# Designing a minibinder against the ribonuclease P protein component

The target, the ribonuclease P protein component from Rhodobacterales: MSSPAKDSDTPKLEVLRKRSDFLAAARARRQPVSSFLLQARYRDDGTPGIRVGFTCSKKVGNAVARNRAKRRLREIARLNLPQLGKPGWDYVLIGRAGATAERDFAALQDDLGYALRRIHDASGPKPPRKPRHKSEA

The starting binder, 63 residues long: EDEEDDAADLLWDAMTRMSDREWDRFIRRIERYFEENGGDDDEDDDDFFDFFARALKRLLASQ

The site combined positively charged target residues, including R19, R27, R30, R66 and K70, with nonpolar surface on a helix (F22, L23, A26) and on strands (F36, L37, I94). The binder met it with three helices and acidic loops.

Every structure and every shift in binding described here was computed, and none was checked by experiment. Each mutant was made from the template, meaning the best design up to that point.

## 1. Positions 34 and 47

The swaps were F to Q at position 34 and D to I at position 47. Binder F34 had rested against target R19, S20 and L23. Binder D47, in a loop, had hydrogen-bonded to target T55 and C56 and formed salt bridges with R66 and K70.

The pair was predicted to be harmful. Q34 reached only target R19, and I47 made no lasting contact. Isoleucine cannot pair with a charge, which probably mattered, although the lost aromatic packing may also have contributed.

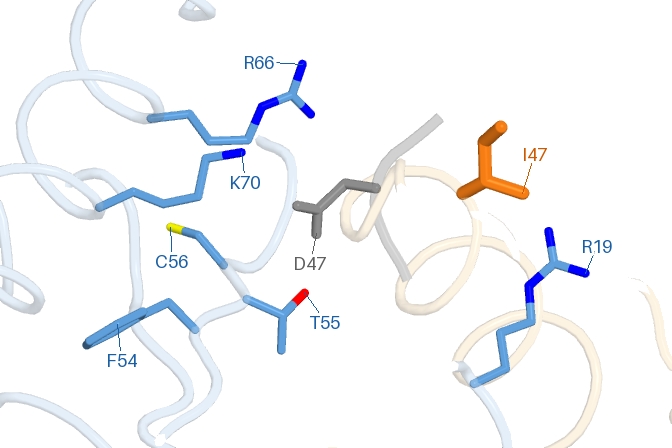
D to I at position 47, with the old side chain gray, the new one orange, and target residues including T55, R66 and K70 blue. Each close-up shows one of several predicted models, with close polar atoms joined by dashes; only those that persist from model to model count as bonds in the text.

## 2. Positions 20, 24 and 47

This mutant combined D to N at position 20, D to E at position 24 and D to S at position 47. Binder D20 had paired with target R30, D24 had grazed target R27, and D47 had engaged target T55, C56, R66 and K70.

These swaps were predicted to be very harmful, and the binder could not be placed reliably. Removing negative charges opposite basic residues was a plausible cause.

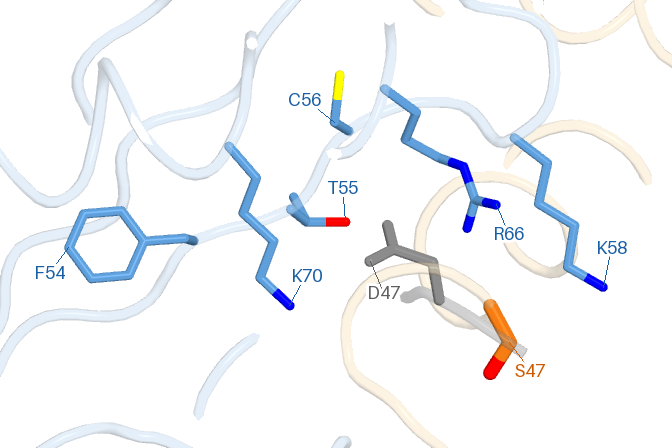
D to S at position 47, beside target T55, C56, R66 and K70.

## 3. Positions 20 and 48

Next came D to L at position 20 and F to L at position 48. Binder D20 had bridged to target R30, while F48, in helix 3, had lain against target R19, F22 and L23.

The predicted effect was severely harmful, with no dependable model of the complex. Leucine may have filled the ring's space poorly, and it could not keep the salt bridge at position 20.

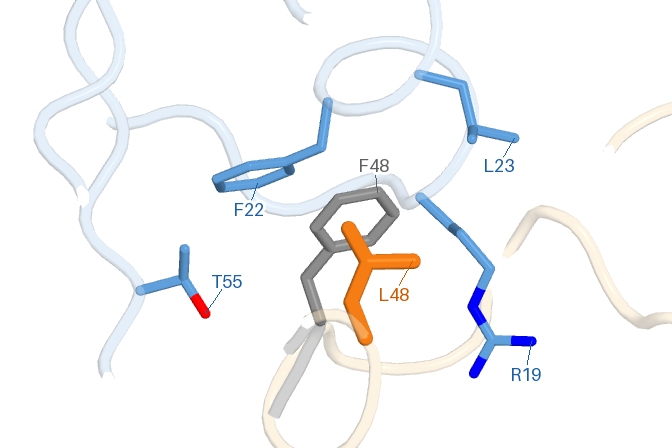
F to L at position 48, among target R19, F22, L23 and T55.

## 4. Positions 30, 34 and 51

The binder received I to Q at position 30, F to M at position 34 and F to Y at position 51. I30 had brushed target L23, F34 had covered target R19, S20 and L23, and F51 had leaned on target R19.

Together they were predicted to be very harmful. The binding geometry became uncertain, perhaps because packing against the same target helix was disturbed from several sides.

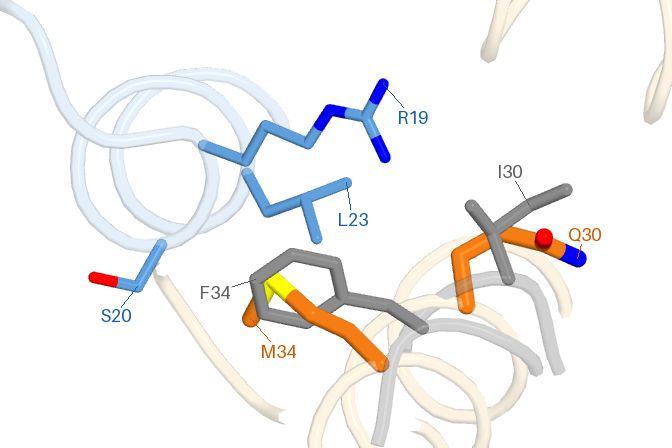
F to M at position 34 and I to Q at position 30, facing target R19, S20 and L23.

## 5. Positions 9, 19 and 47

Here the swaps were D to Y at position 9, S to Q at position 19 and D to Y at position 47. Binder D9 had paired with target K59 and R96, S19 had skimmed target R30, and D47 had held its polar network around target R66.

A strongly harmful effect was predicted, and no trustworthy arrangement emerged. A bulky, neutral tyrosine probably suited the charged surroundings of position 47 poorly.

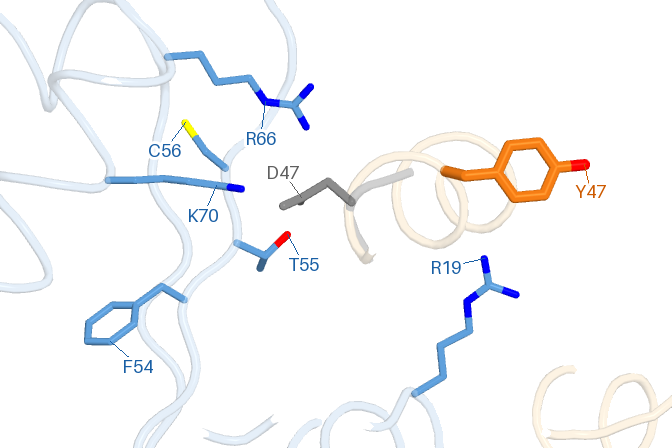
D to Y at position 47, laid onto the template's pose near target T55, R66 and K70.

## 6. Positions 40 and 48

This mutant carried D to N at position 40 and F to Y at position 48. Binder D40 had touched target K18 and hydrogen-bonded to S20. F48 had sat against target R19, F22 and L23.

The combination was predicted to be harmful. N40 bonded through its backbone to target R19 instead. Y48 gained hydrogen bonds to the target backbone at R17 and R19 but left L23, and binder D47 lost target K70. The new bonds apparently did not repay those losses.

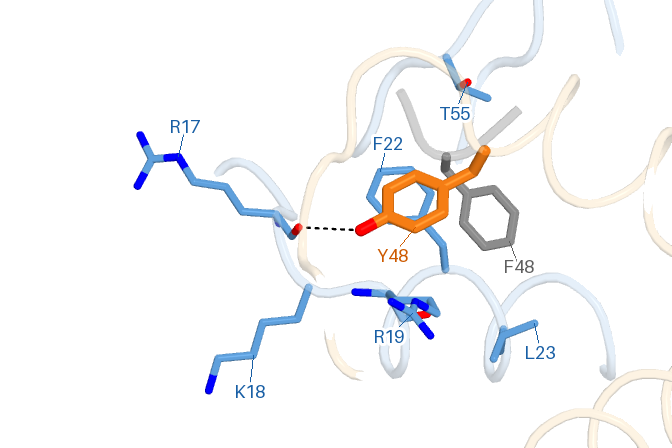
F to Y at position 48, with target R17, K18, R19, F22 and L23.

## 7. Positions 8 and 51

A to G at position 8 accompanied F to D at position 51. Binder A8 had only just reached target K58, and F51 had lain along target R19.

This was predicted to be very harmful, leaving the binder's placement unresolved. Glycine tends to loosen helices, and aspartate, despite complementing arginine's charge, may have been a poor substitute for a broad ring.

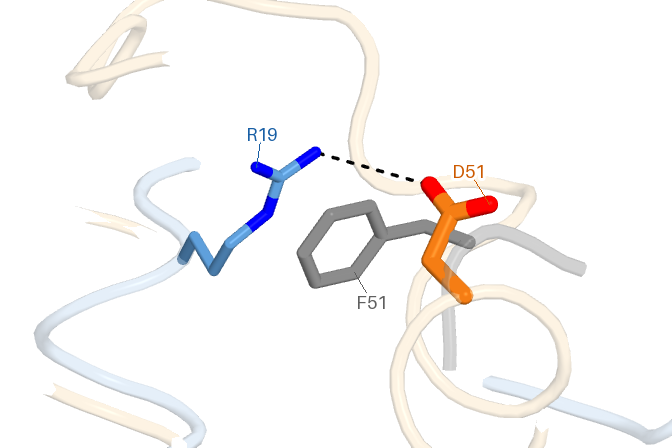
F to D at position 51, next to target R19.

## 8. Positions 24, 30 and 54

The swaps were D to H at position 24, I to R at position 30 and R to K at position 54. Binder D24 and I30 had lightly touched target R27 and L23, respectively, and R54 had stood near the like charge of target R19.

They were predicted to be highly harmful. No reliable complex was available to explain why, though added positive charge may have been unwelcome at this basic site.

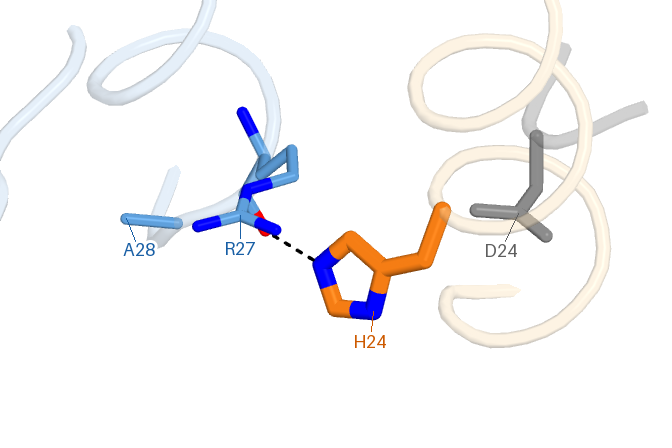
D to H at position 24, near target R27 and A28.

## 9. Positions 31, 44 and 51

This mutant joined E to G at position 31, D to P at position 44 and F to K at position 51. Binder E31 had touched target L23 and paired with R27. D44 had formed a salt bridge with target R19, against which F51 rested.

The prediction was of a very harmful change, with no settled binding mode. Lost salt bridges, altered backbone flexibility and a lysine facing arginine were all possible causes.

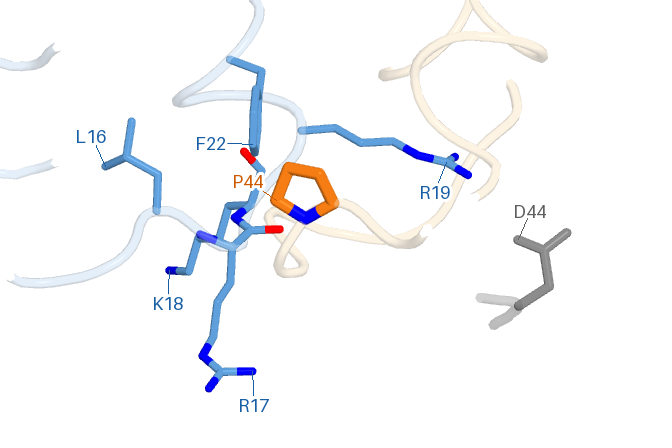
D to P at position 44, laid onto the template's pose beside target R17, K18 and R19.

## 10. Positions 5, 20 and 49

The swaps were D to E at position 5, D to R at position 20 and F to Y at position 49. Binder D5 had hydrogen-bonded to target V60, and D20 had paired with target R30. F49 had contacted target C56, S57 and I94, with a backbone bond to T55.

The set was predicted to be harmful. E5 merely grazed target K59 and V60, and R20 found no stable partner, possibly repelled by target R30. Y49 kept target T55 and I94 but lost C56 and S57.

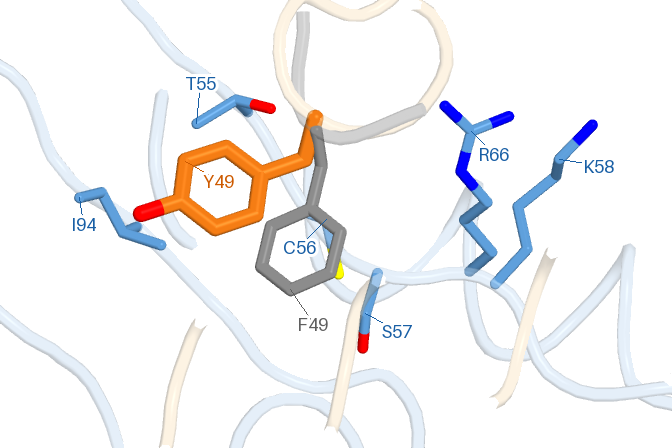
F to Y at position 49, with target T55, C56, S57 and I94.

## 11. Positions 20 and 27

Helix 2 received D to F at position 20 and I to M at position 27. Binder D20 had bridged to target R30, and I27 had met target A26 and R27.

These swaps were predicted to be helpful, and both entered the template. F20 spread across target R30, K126, P127 and P128, while M27 added target L23 to the old contacts. Wider packing seemed to outweigh the lost salt bridge, since prolines and the carbon stems of basic side chains offer nonpolar surface.

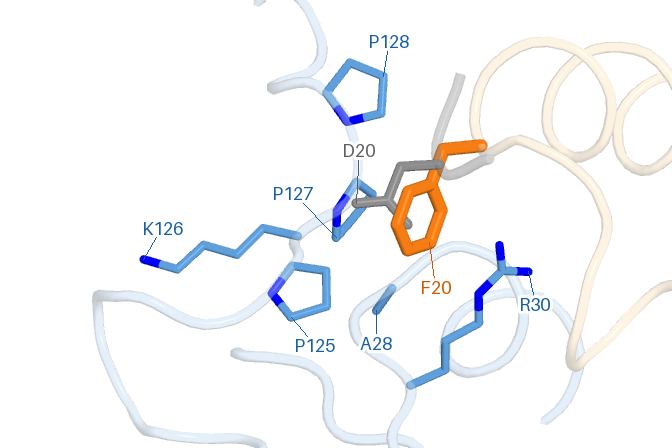
D to F at position 20, with target R30, K126, P127 and P128.

## 12. Positions 9, 42 and 56

The new template received D to R at position 9, D to E at position 42 and L to F at position 56. Binder D9 had paired with target K59 and R96, and D42 with target R19. L56 had made no regular target contact.

A helpful effect was predicted, so all three were kept. None of the new side chains held the target steadily, although binder D44 gained a salt bridge to target R19 and D47 a hydrogen bond to target C56. The contacts did not clearly explain the gain.

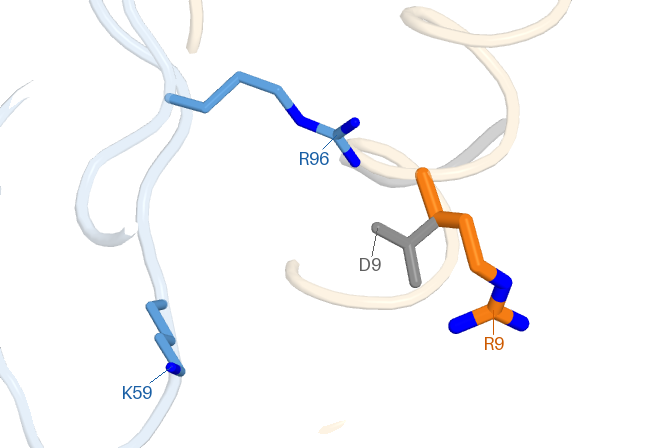
D to R at position 9, near target K59 and R96.

## 13. Positions 49 and 51

Helix 3 received F to Y at position 49 and F to W at position 51. Binder F49 had engaged target T55, C56, S57 and I94, and F51 only target R19.

The pair was predicted to be helpful and was carried forward. Y49 kept those partners and added packing against target T55, while W51 extended to target L23. Binder E4 also gained target S57 and R96. The larger ring at position 51 plausibly helped, but neither swap was tested alone, and Y49 had also appeared in the unfavorable mutant 10.

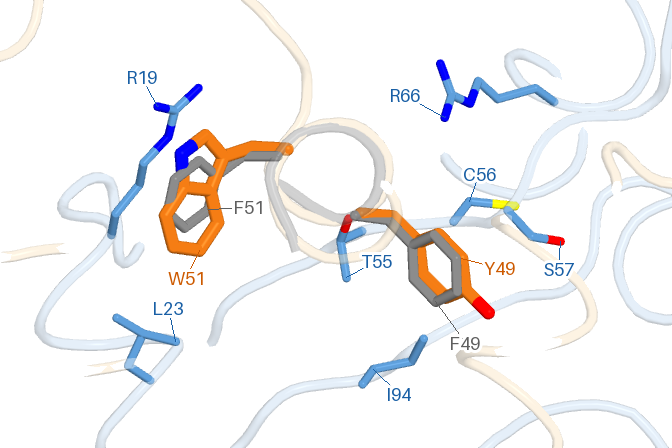
F to Y at position 49 and F to W at position 51, with target R19, L23, T55, S57 and I94.

## 14. Positions 15, 16 and 47

The swaps were M to E at position 15, T to L at position 16 and D to Q at position 47. Binder M15 had nestled against target L37 and I94, T16 had touched target L37, and D47 had engaged target T55, R66 and K70.

This combination was predicted to be very harmful and gave no credible placement. Putting a charge against nonpolar strands while removing one beside basic residues was a likely explanation.

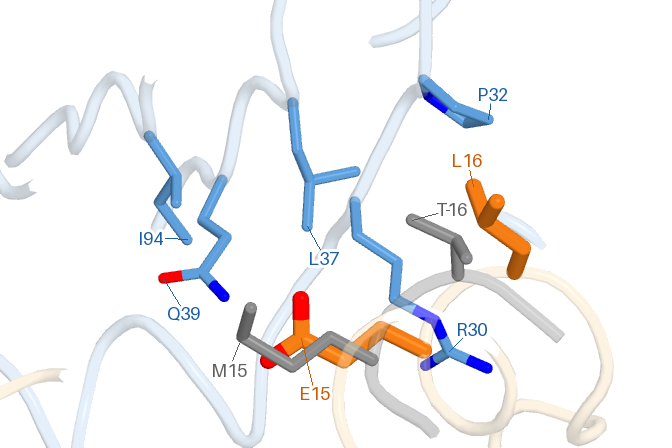
M to E at position 15 and T to L at position 16, facing target R30, P32, L37 and I94.

## 15. Positions 34 and 44

F to L at position 34 came with D to P at position 44. Binder F34 had covered target R19, S20 and L23, and D44 had held target R19 by a salt bridge and a backbone hydrogen bond.

The predicted effect was harmful. L34 kept the same partners, whereas P44 only brushed target R17 and R19. Proline lacks both a charge and a backbone NH, making it the likelier culprit, though the smaller leucine could have contributed.

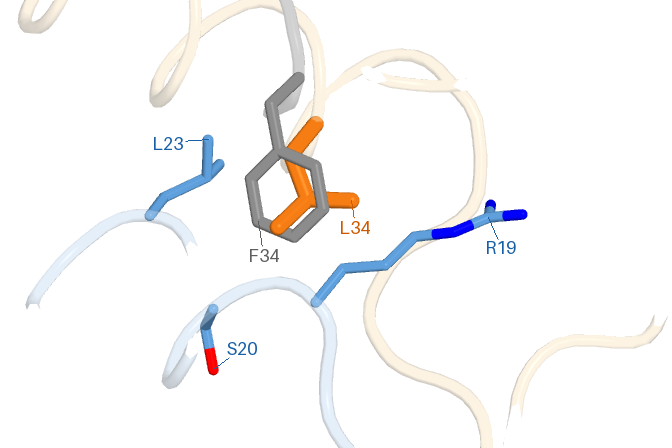
F to L at position 34, against target R19, S20 and L23.

## 16. Positions 8 and 48

This mutant carried A to M at position 8 and F to Y at position 48. Binder A8 had grazed target S57, and F48 had fitted against target R19, F22, L23 and T55.

The swaps were predicted to be very harmful. M8 made no lasting contact, Y48 lost target R19, and the binder's N-terminal loop lost interactions with target K59, V60 and R96. As in mutant 6, the added hydroxyl may have shifted a well-seated ring.

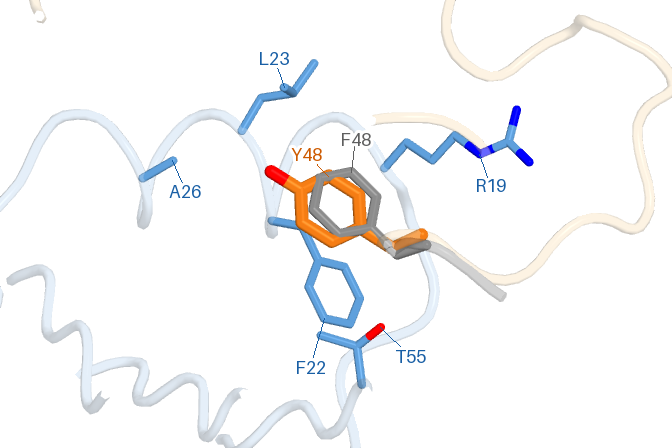
F to Y at position 48, among target R19, F22, L23, A26 and T55.

## The best design and what the target wants

Mutant 13 was the best overall, and it was predicted to be far better than the start.

Its sequence: EDEEDDAARLLWDAMTRMSFREWDRFMRRIERYFEENGGDDEEDDDDFYDWFARAFKRLLASQ

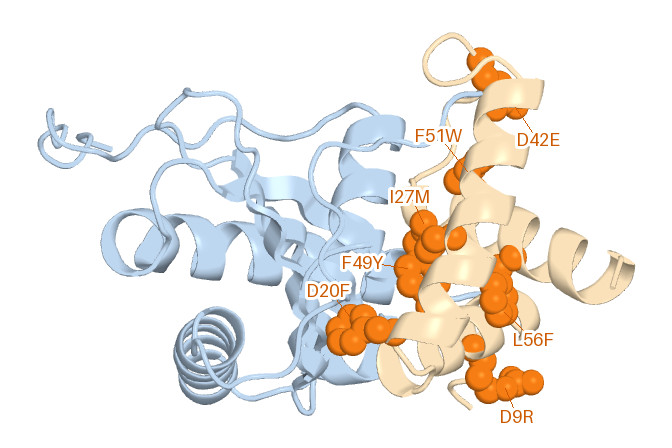
The whole final complex, with the target pale blue, the binder pale orange, and side chains that differ from the start as orange spheres.

The predictions favored broad nonpolar packing bordered by acidic residues, although every swap came with others, so individual preferences remain inferences. Against the target helix bearing R19 and L23, they favored phenylalanine at binder positions 34 and 48, tryptophan at 51 and methionine at 27. Binder M15, Y49 and the never-varied W12 covered the target strands around I94, while binder F20 reached target R30 and the proline-rich loop.

The favored acids were binder E31 beside target R27, D44 beside target R19, and especially D47 beside target T55, R66 and K70. Every mutant that replaced D47 fared worse. Not every salt bridge was needed, however, since the best design had given up those at binder positions 9 and 20.

The predictions argued against leucine or tyrosine at binder position 48, charged residues at 15, 30 or 51, proline at 44, and glycine at helical positions 8 and 31. On this basic target, they favored keeping the acidic loop's main contacts while extending the aromatic packing.